The target was a CYTH domain-containing protein from Candidatus Buchananbacteria, possibly a single domain of the full protein. The site comprised one face of a helix near the C terminus, the segments flanking it, and neighbouring loops and strands. The binder was a 74-residue minibinder. All structures and binding outcomes were computational predictions, unsupported by any affinity measurement.

Target sequence: MNIEIEVKARCSDLVKLKKSLKKIGARRIGKIHQVDTYFLLSPKHRYRWAPRLRIREHWPKGKSFLEYHEPINKFKAREFEVAVNDPKTVKLILKKLGYLREAIIDKVREKYTYQGLHIDVDQVKGLGKFIEVECMKNRKDSLKRIYNFYIKLGISPKDLIPEKRYLDMTWEK

Starting binder sequence: PTAEDKRDAREARKNLRKLIRLRKIVARNPNLSDEEKEEILDKIYKLYFQYLFIAVMGGEDTEDFDEDKFDDDD

In the starting model, the binder's second helix ran from the target's Arg48 and Lys74, past Phe75 and Pro162, to Tyr147, Ile151 and Pro157. Its third helix reached the target's Phe75 and Lys137. Each variant was made from, and compared with, the running best, initially the starting design. All replacements were in the binder.

The predicted verdict on E38V + D66M was much weaker binding. Binder Glu38 had formed a salt bridge with target Arg48 and a hydrogen bond to its backbone, neither of which a valine side chain can make. Binder Asp66, in a loop, had no consistent target contact. The variant could not be docked with confidence, so neither replacement could be singled out, and both were dropped.

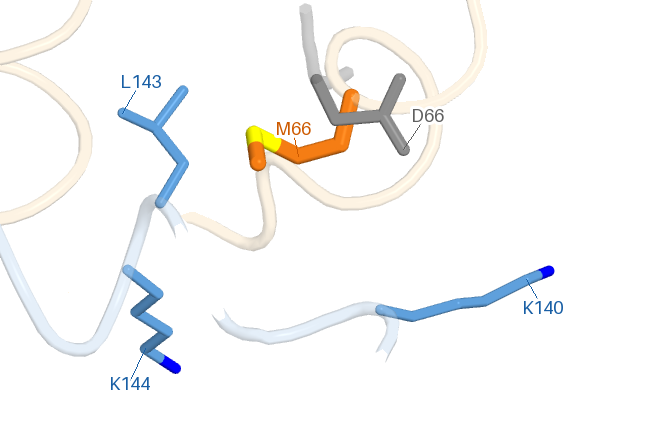
D66M, with the variant laid onto the earlier design's pose near target Lys140, Leu143 and Lys144; in close-ups the old side chain is gray, the new one orange and target residues blue. Each close-up shows one of several predicted models, with close polar atoms joined by dashes; the text goes by what most predictions agree on, which may be fewer bonds.

For predicted binding to the target, F49W was severely harmful. Binder Phe49, on the second helix, had rested against target Phe75, Leu143 and Pro162, with its backbone hydrogen-bonded to Tyr147. Tryptophan gave no reliable complex, suggesting that the larger indole ring did not suit this hydrophobic space. Phenylalanine was retained.

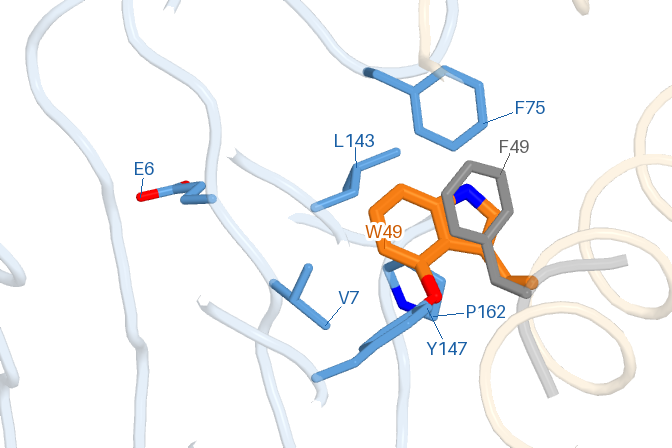
F49W beside target Val7, Phe75, Leu143, Tyr147 and Pro162.

On assessment, Y45L appeared to help modelled binding. Binder Tyr45, on the second helix, had packed against target Lys74, Phe75, Pro162 and Glu163. Leucine kept these contacts except Pro162, and binder Glu38 gained packing against target Trp49. A smaller nonpolar side chain may have let the helix settle more closely. This variant became the running best.

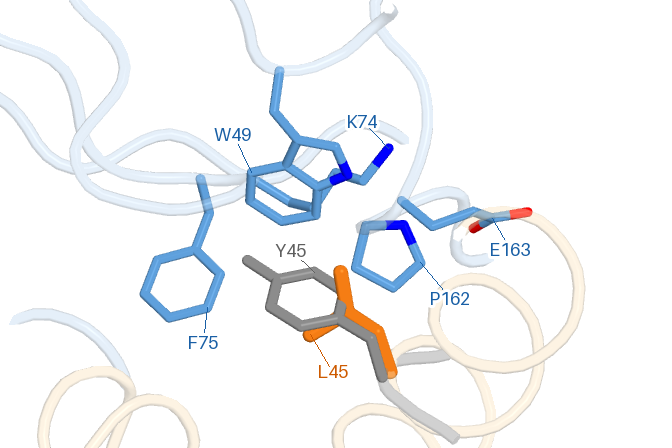
Y45L among target Trp49, Lys74, Phe75, Pro162 and Glu163.

In short, L45S + F53R was expected to bind far worse. Serine removed most of the binder side chain lying against target Lys74, Phe75 and Glu163. Arginine brought a charge to where binder Phe53 had nestled among target Tyr147, Tyr150, Ile151, Ile155, Ser156, Pro157 and Leu160. Either change could plausibly explain why no dependable pose emerged, and neither was kept.

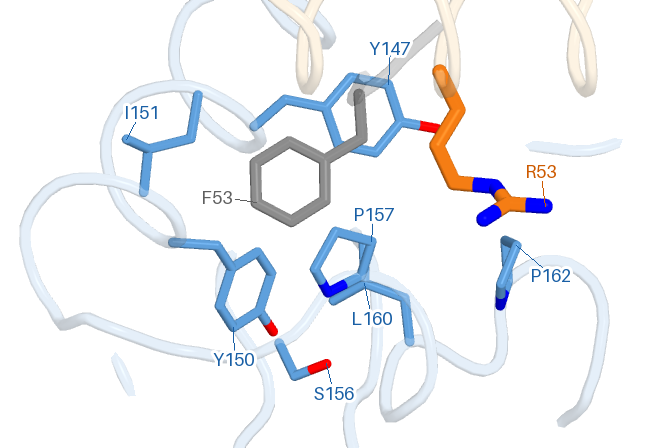
F53R with target Tyr147, Tyr150, Ile151, Pro157 and Leu160.

When the binder took on D42N + L52Q, the predicted result was an improvement in binding. On the second helix, Asn42 exchanged the aspartate's salt bridges with target Arg48 and Lys74 for a hydrogen bond to target Trp49, while still touching Glu163. Binder Leu52 had packed against target Leu143 and Tyr147; glutamine kept only Tyr147 but added a hydrogen bond to it. Binder Phe49 gained target Val7 while losing Leu143 and its backbone bond to Tyr147. Neutral amides may have suited these polar aromatic neighbours, although their separate effects were unresolved. Both were carried forward.

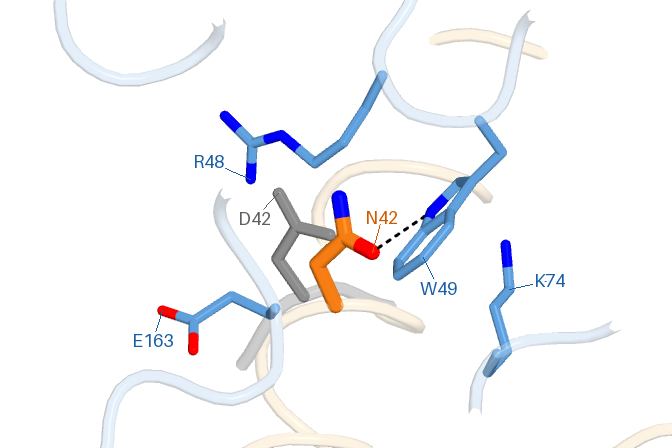
D42N near target Arg48, Trp49, Lys74 and Glu163.

F49M + M57Y amounted to a large downgrade in computed binding. Binder Met49 preserved the phenylalanine's contacts with target Val7, Phe75, Tyr147 and Pro162. At the far end of the second helix, Met57 had touched target Ile151 and Pro157, whereas tyrosine reached only Ile151. The rigid ring may have fitted poorly there, but this pair alone could not establish the cause. It was discarded.

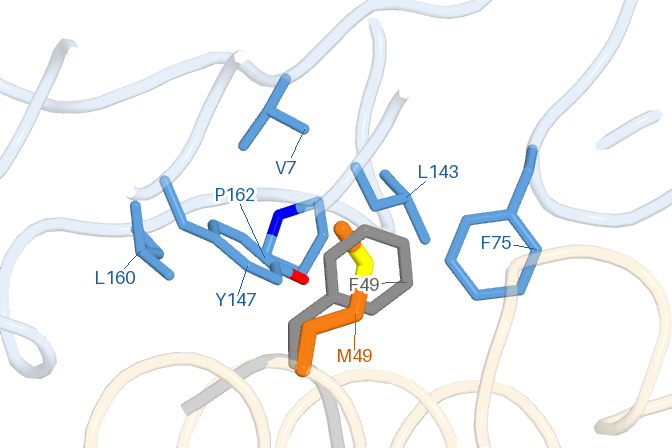
F49M with target Val7, Phe75, Tyr147 and Pro162.

The modelled verdict on T62I + D71M was improved binding. Binder Thr62, in the loop after the second helix, had made no lasting contact, whereas isoleucine packed against target Leu143, Lys144 and Tyr147. On the third helix, Met71 gave up the aspartate's contacts with target Asn73 and Lys74, including a hydrogen bond to the Lys74 backbone, and settled on Phe75. Both changes plausibly buried more nonpolar surface. Binder Asn42 also switched its hydrogen bond from target Trp49 to Lys74, binder Lys46 bonded to the backbone of target Leu160, and binder Phe49 regained its bond to target Tyr147. The pair entered the running best.

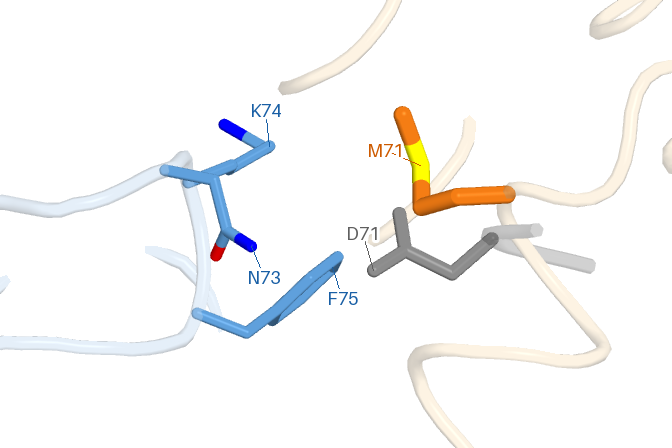
D71M beside target Asn73, Lys74 and Phe75.

For predicted binding, F49M alone was inconsequential. Binder Met49 kept the packing against target Val7 and Pro162 and added Phe75, although the backbone bond to Tyr147 disappeared. A flexible hydrophobic chain could apparently substitute for the ring. This pointed to M57Y as the likelier cause of the earlier loss, albeit in a different background. Phe49 remained.

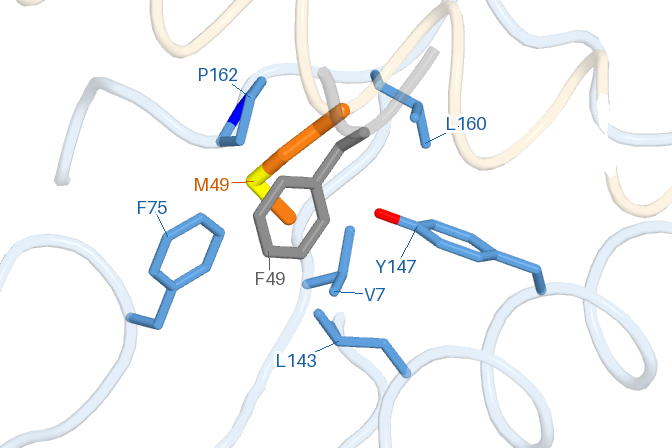
F49M among target Val7, Phe75, Leu143, Tyr147 and Pro162.

D5Q + D68E seemed binding-neutral in the prediction. Binder position 5, on the first helix, did not engage the target with either residue. On the third helix, Glu68 lacked the salt bridge that aspartate had made with target Lys76, suggesting that this ion pair contributed little. Neither replacement was adopted.

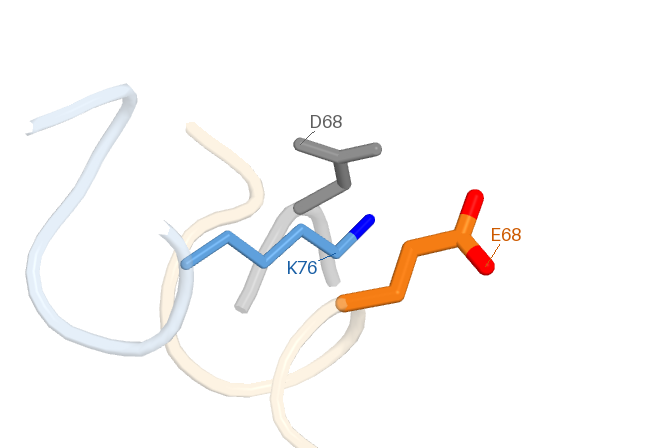
D68E and target Lys76.

Put briefly, F49M + D64E was expected to leave binding unchanged. Binder Met49 here touched only target Pro162. In the binder loop, Asp64 had lain against target Lys140, Asp141 and Ser142, hydrogen-bonding to the Ser142 side chain and the backbones of Ser142 and Leu143. Glutamate lost the side-chain bond but also reached the backbone of Lys144. Either carboxylate could apparently cap the start of this target helix, where backbone amides lack partners. The running best stood.

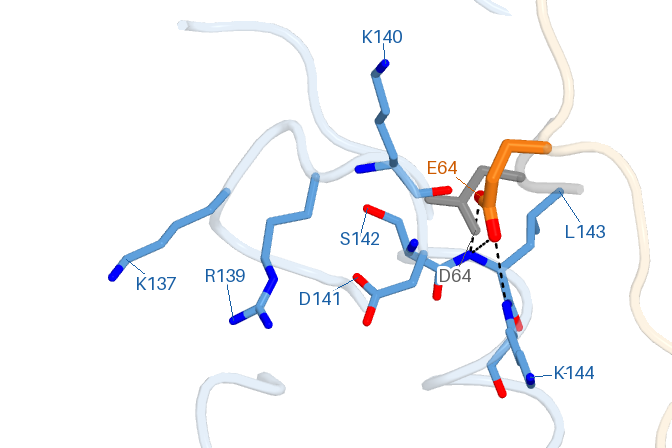
D64E against target Lys140, Asp141, Ser142, Leu143 and Lys144.

Giving the binder D68E alone produced no appreciable change in computed binding. This time Glu68 preserved the salt bridge with target Lys76. Similar outcomes with and without the bridge again implied a minor role, and aspartate was kept.

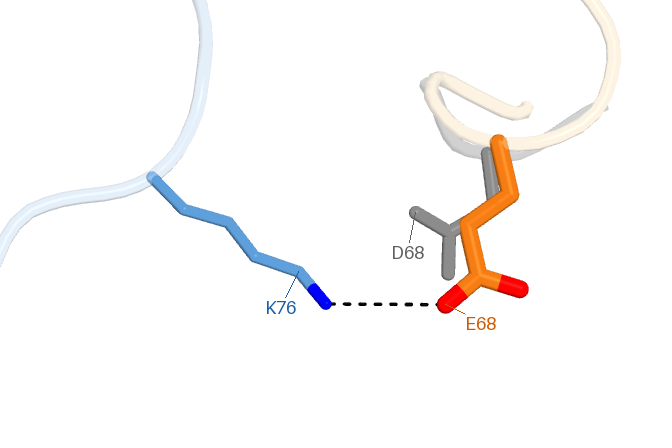
D68E next to target Lys76.

E67P could be regarded as a neutral replacement for predicted binding. Binder Pro67 still packed against target Phe75 but could not make the glutamate's salt bridge with Lys137. Its place near the start of the third helix, where proline is often accommodated, may explain the tolerance. It was not carried forward.

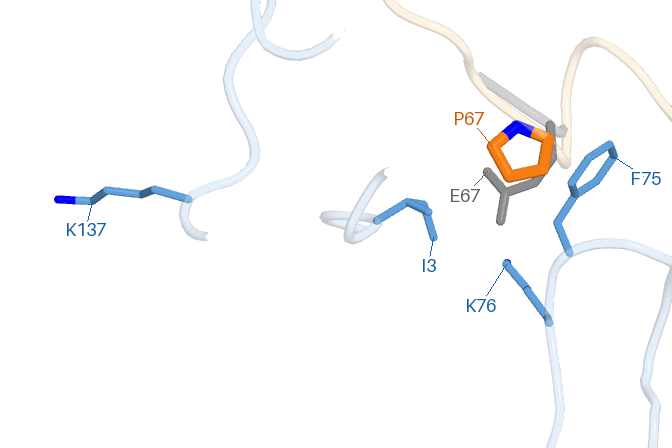
E67P near target Phe75, Lys76 and Lys137.

For F53Q, the computed verdict was greatly worsened binding. Binder Phe53 had filled the largely hydrophobic pocket running from target Tyr147, Tyr150 and Ile151 to Pro157 and Leu160, and with glutamine no credible pose was found. Like the earlier arginine variant, this suggested that a polar side chain could not replace the buried ring. Phe53 stayed.

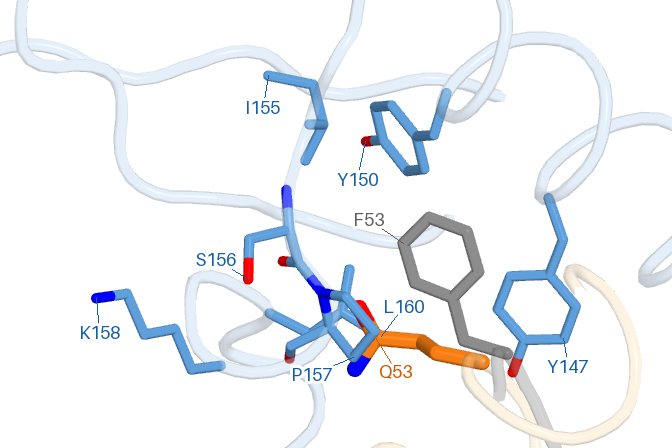
F53Q, with the variant laid onto the earlier design's pose beside target Tyr147, Tyr150, Ile155, Pro157 and Leu160.

For modelled binding to the target, N42E + M57I made little difference. Binder Glu42 traded the asparagine's hydrogen bond to target Lys74 for salt bridges with Arg48 and Lys164, still touching Glu163. Binder Ile57 covered target Ile151 and Pro157 as methionine had. Unless the effects cancelled, both positions allowed some latitude. Neither change was kept.

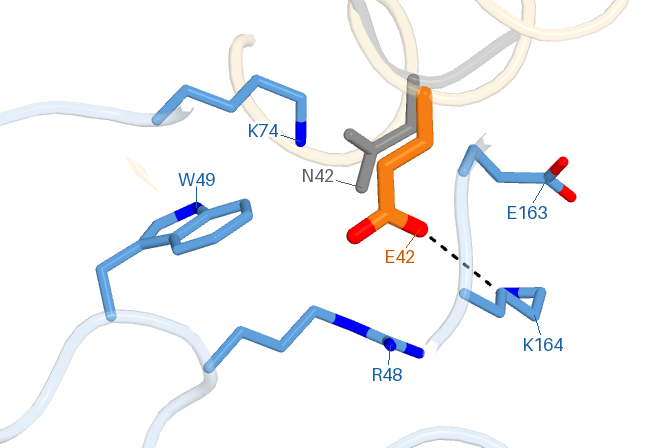
N42E among target Arg48, Lys74, Glu163 and Lys164.

D34V appeared not to affect predicted binding. Binder position 34, early in the second helix, made no persistent target contact as aspartate or valine, which probably explained the indifference. The running best was unchanged.

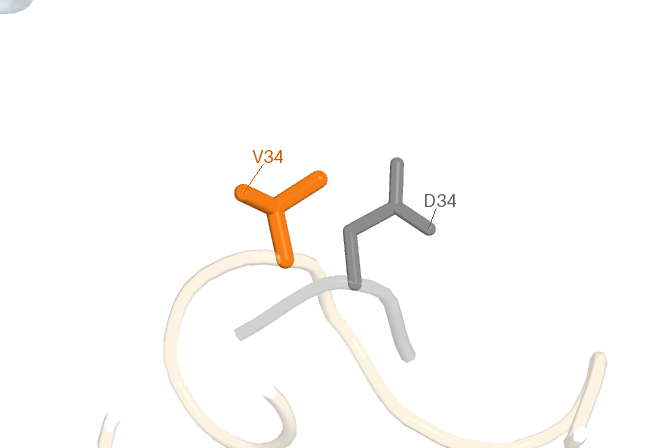
D34V, with no target residue close enough to be drawn.

In summary, E38L + M57S was predicted to bind worse. Binder Leu38 still packed against target Trp49 but lost the glutamate's hydrogen bond to it and the salt bridge with Lys74. Binder Ser57 merely grazed target Ile151 and no longer reached Pro157. Lost polar bonds, lost hydrophobic cover or both could have been responsible, and the pair was set aside.

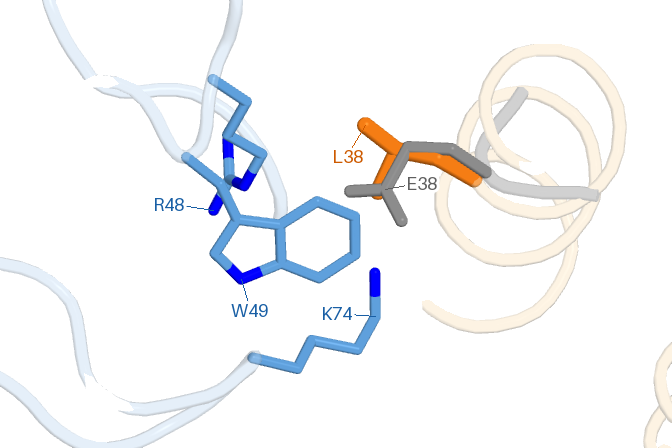
E38L beside target Arg48, Trp49 and Lys74.

With E67S in the binder, the expected result was essentially unchanged binding. Serine, like proline, kept the contact with target Phe75 and gave up the salt bridge with Lys137. Elsewhere, some hydrogen bonds gave way to packing contacts. The charge at binder position 67 again seemed dispensable, although glutamate was retained.

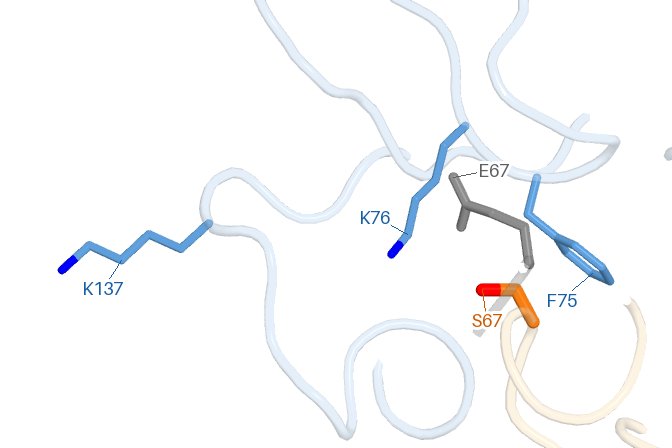
E67S near target Phe75, Lys76 and Lys137.

F49W + M71Y represented a steep downgrade in predicted binding. Binder Trp49 added target Phe75 and Leu160 to the phenylalanine's packing partners but lost the backbone bond to Tyr147. Binder Tyr71 extended from target Phe75 to Asn73 and Lys74, hydrogen-bonding to the Lys74 backbone. These broader contacts did not explain the loss, though the earlier result for F49W alone made tryptophan the likelier cause. Neither was adopted.

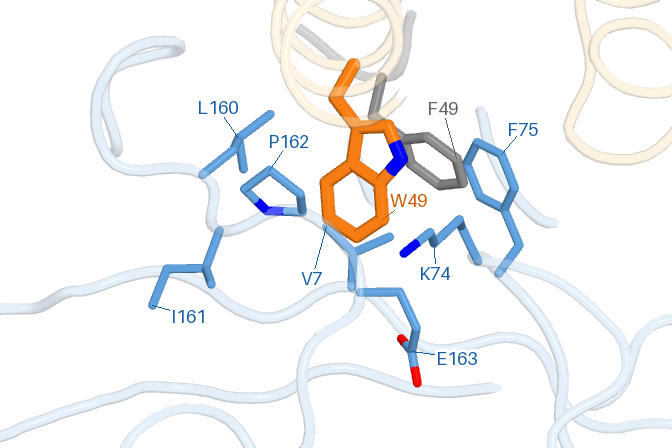
F49W with target Val7, Phe75, Leu160 and Pro162.

The best design overall carried D42N + Y45L + L52Q + T62I + D71M. It had a confidently modelled interface and was predicted to bind far better than the starting design.

Final binder sequence: PTAEDKRDAREARKNLRKLIRLRKIVARNPNLSDEEKEEILNKILKLYFQYQFIAVMGGEDIEDFDEDKFMDDD

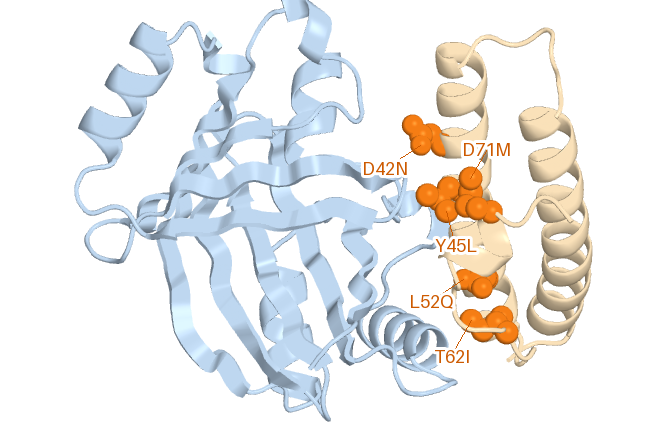
The whole final complex, with the target pale blue, the binder pale orange and side chains that differ from the start as orange spheres.

Taken together, the predictions favored a hydrophobic helix face with polar margins. Binder position 53 called for phenylalanine in the pocket between target Tyr147 and Leu160. Position 49 accepted phenylalanine or methionine against target Pro162, and position 45 preferred leucine to tyrosine beside target Phe75. Paired replacements supported methionine or isoleucine at binder position 57, over target Ile151 and Pro157, and binder Ile62 together with Met71, against target Leu143 and Phe75 respectively.

At the margins, the predictions favored binder Asn42 together with Gln52, hydrogen-bonded to target Lys74 and Tyr147 respectively, although glutamate also appeared acceptable at 42. They were consistent with keeping binder Glu38 near target Trp49 and Lys74, and a carboxylate at binder position 64 against the start of the target helix. The salt bridges from binder positions 67 and 68 seemed optional. The clearest changes to avoid were a polar residue at binder position 53 and tryptophan at 49. Tyrosine or serine at 57 and aliphatic residues at 38 were also disfavored, less certainly because each was tested only in a pair.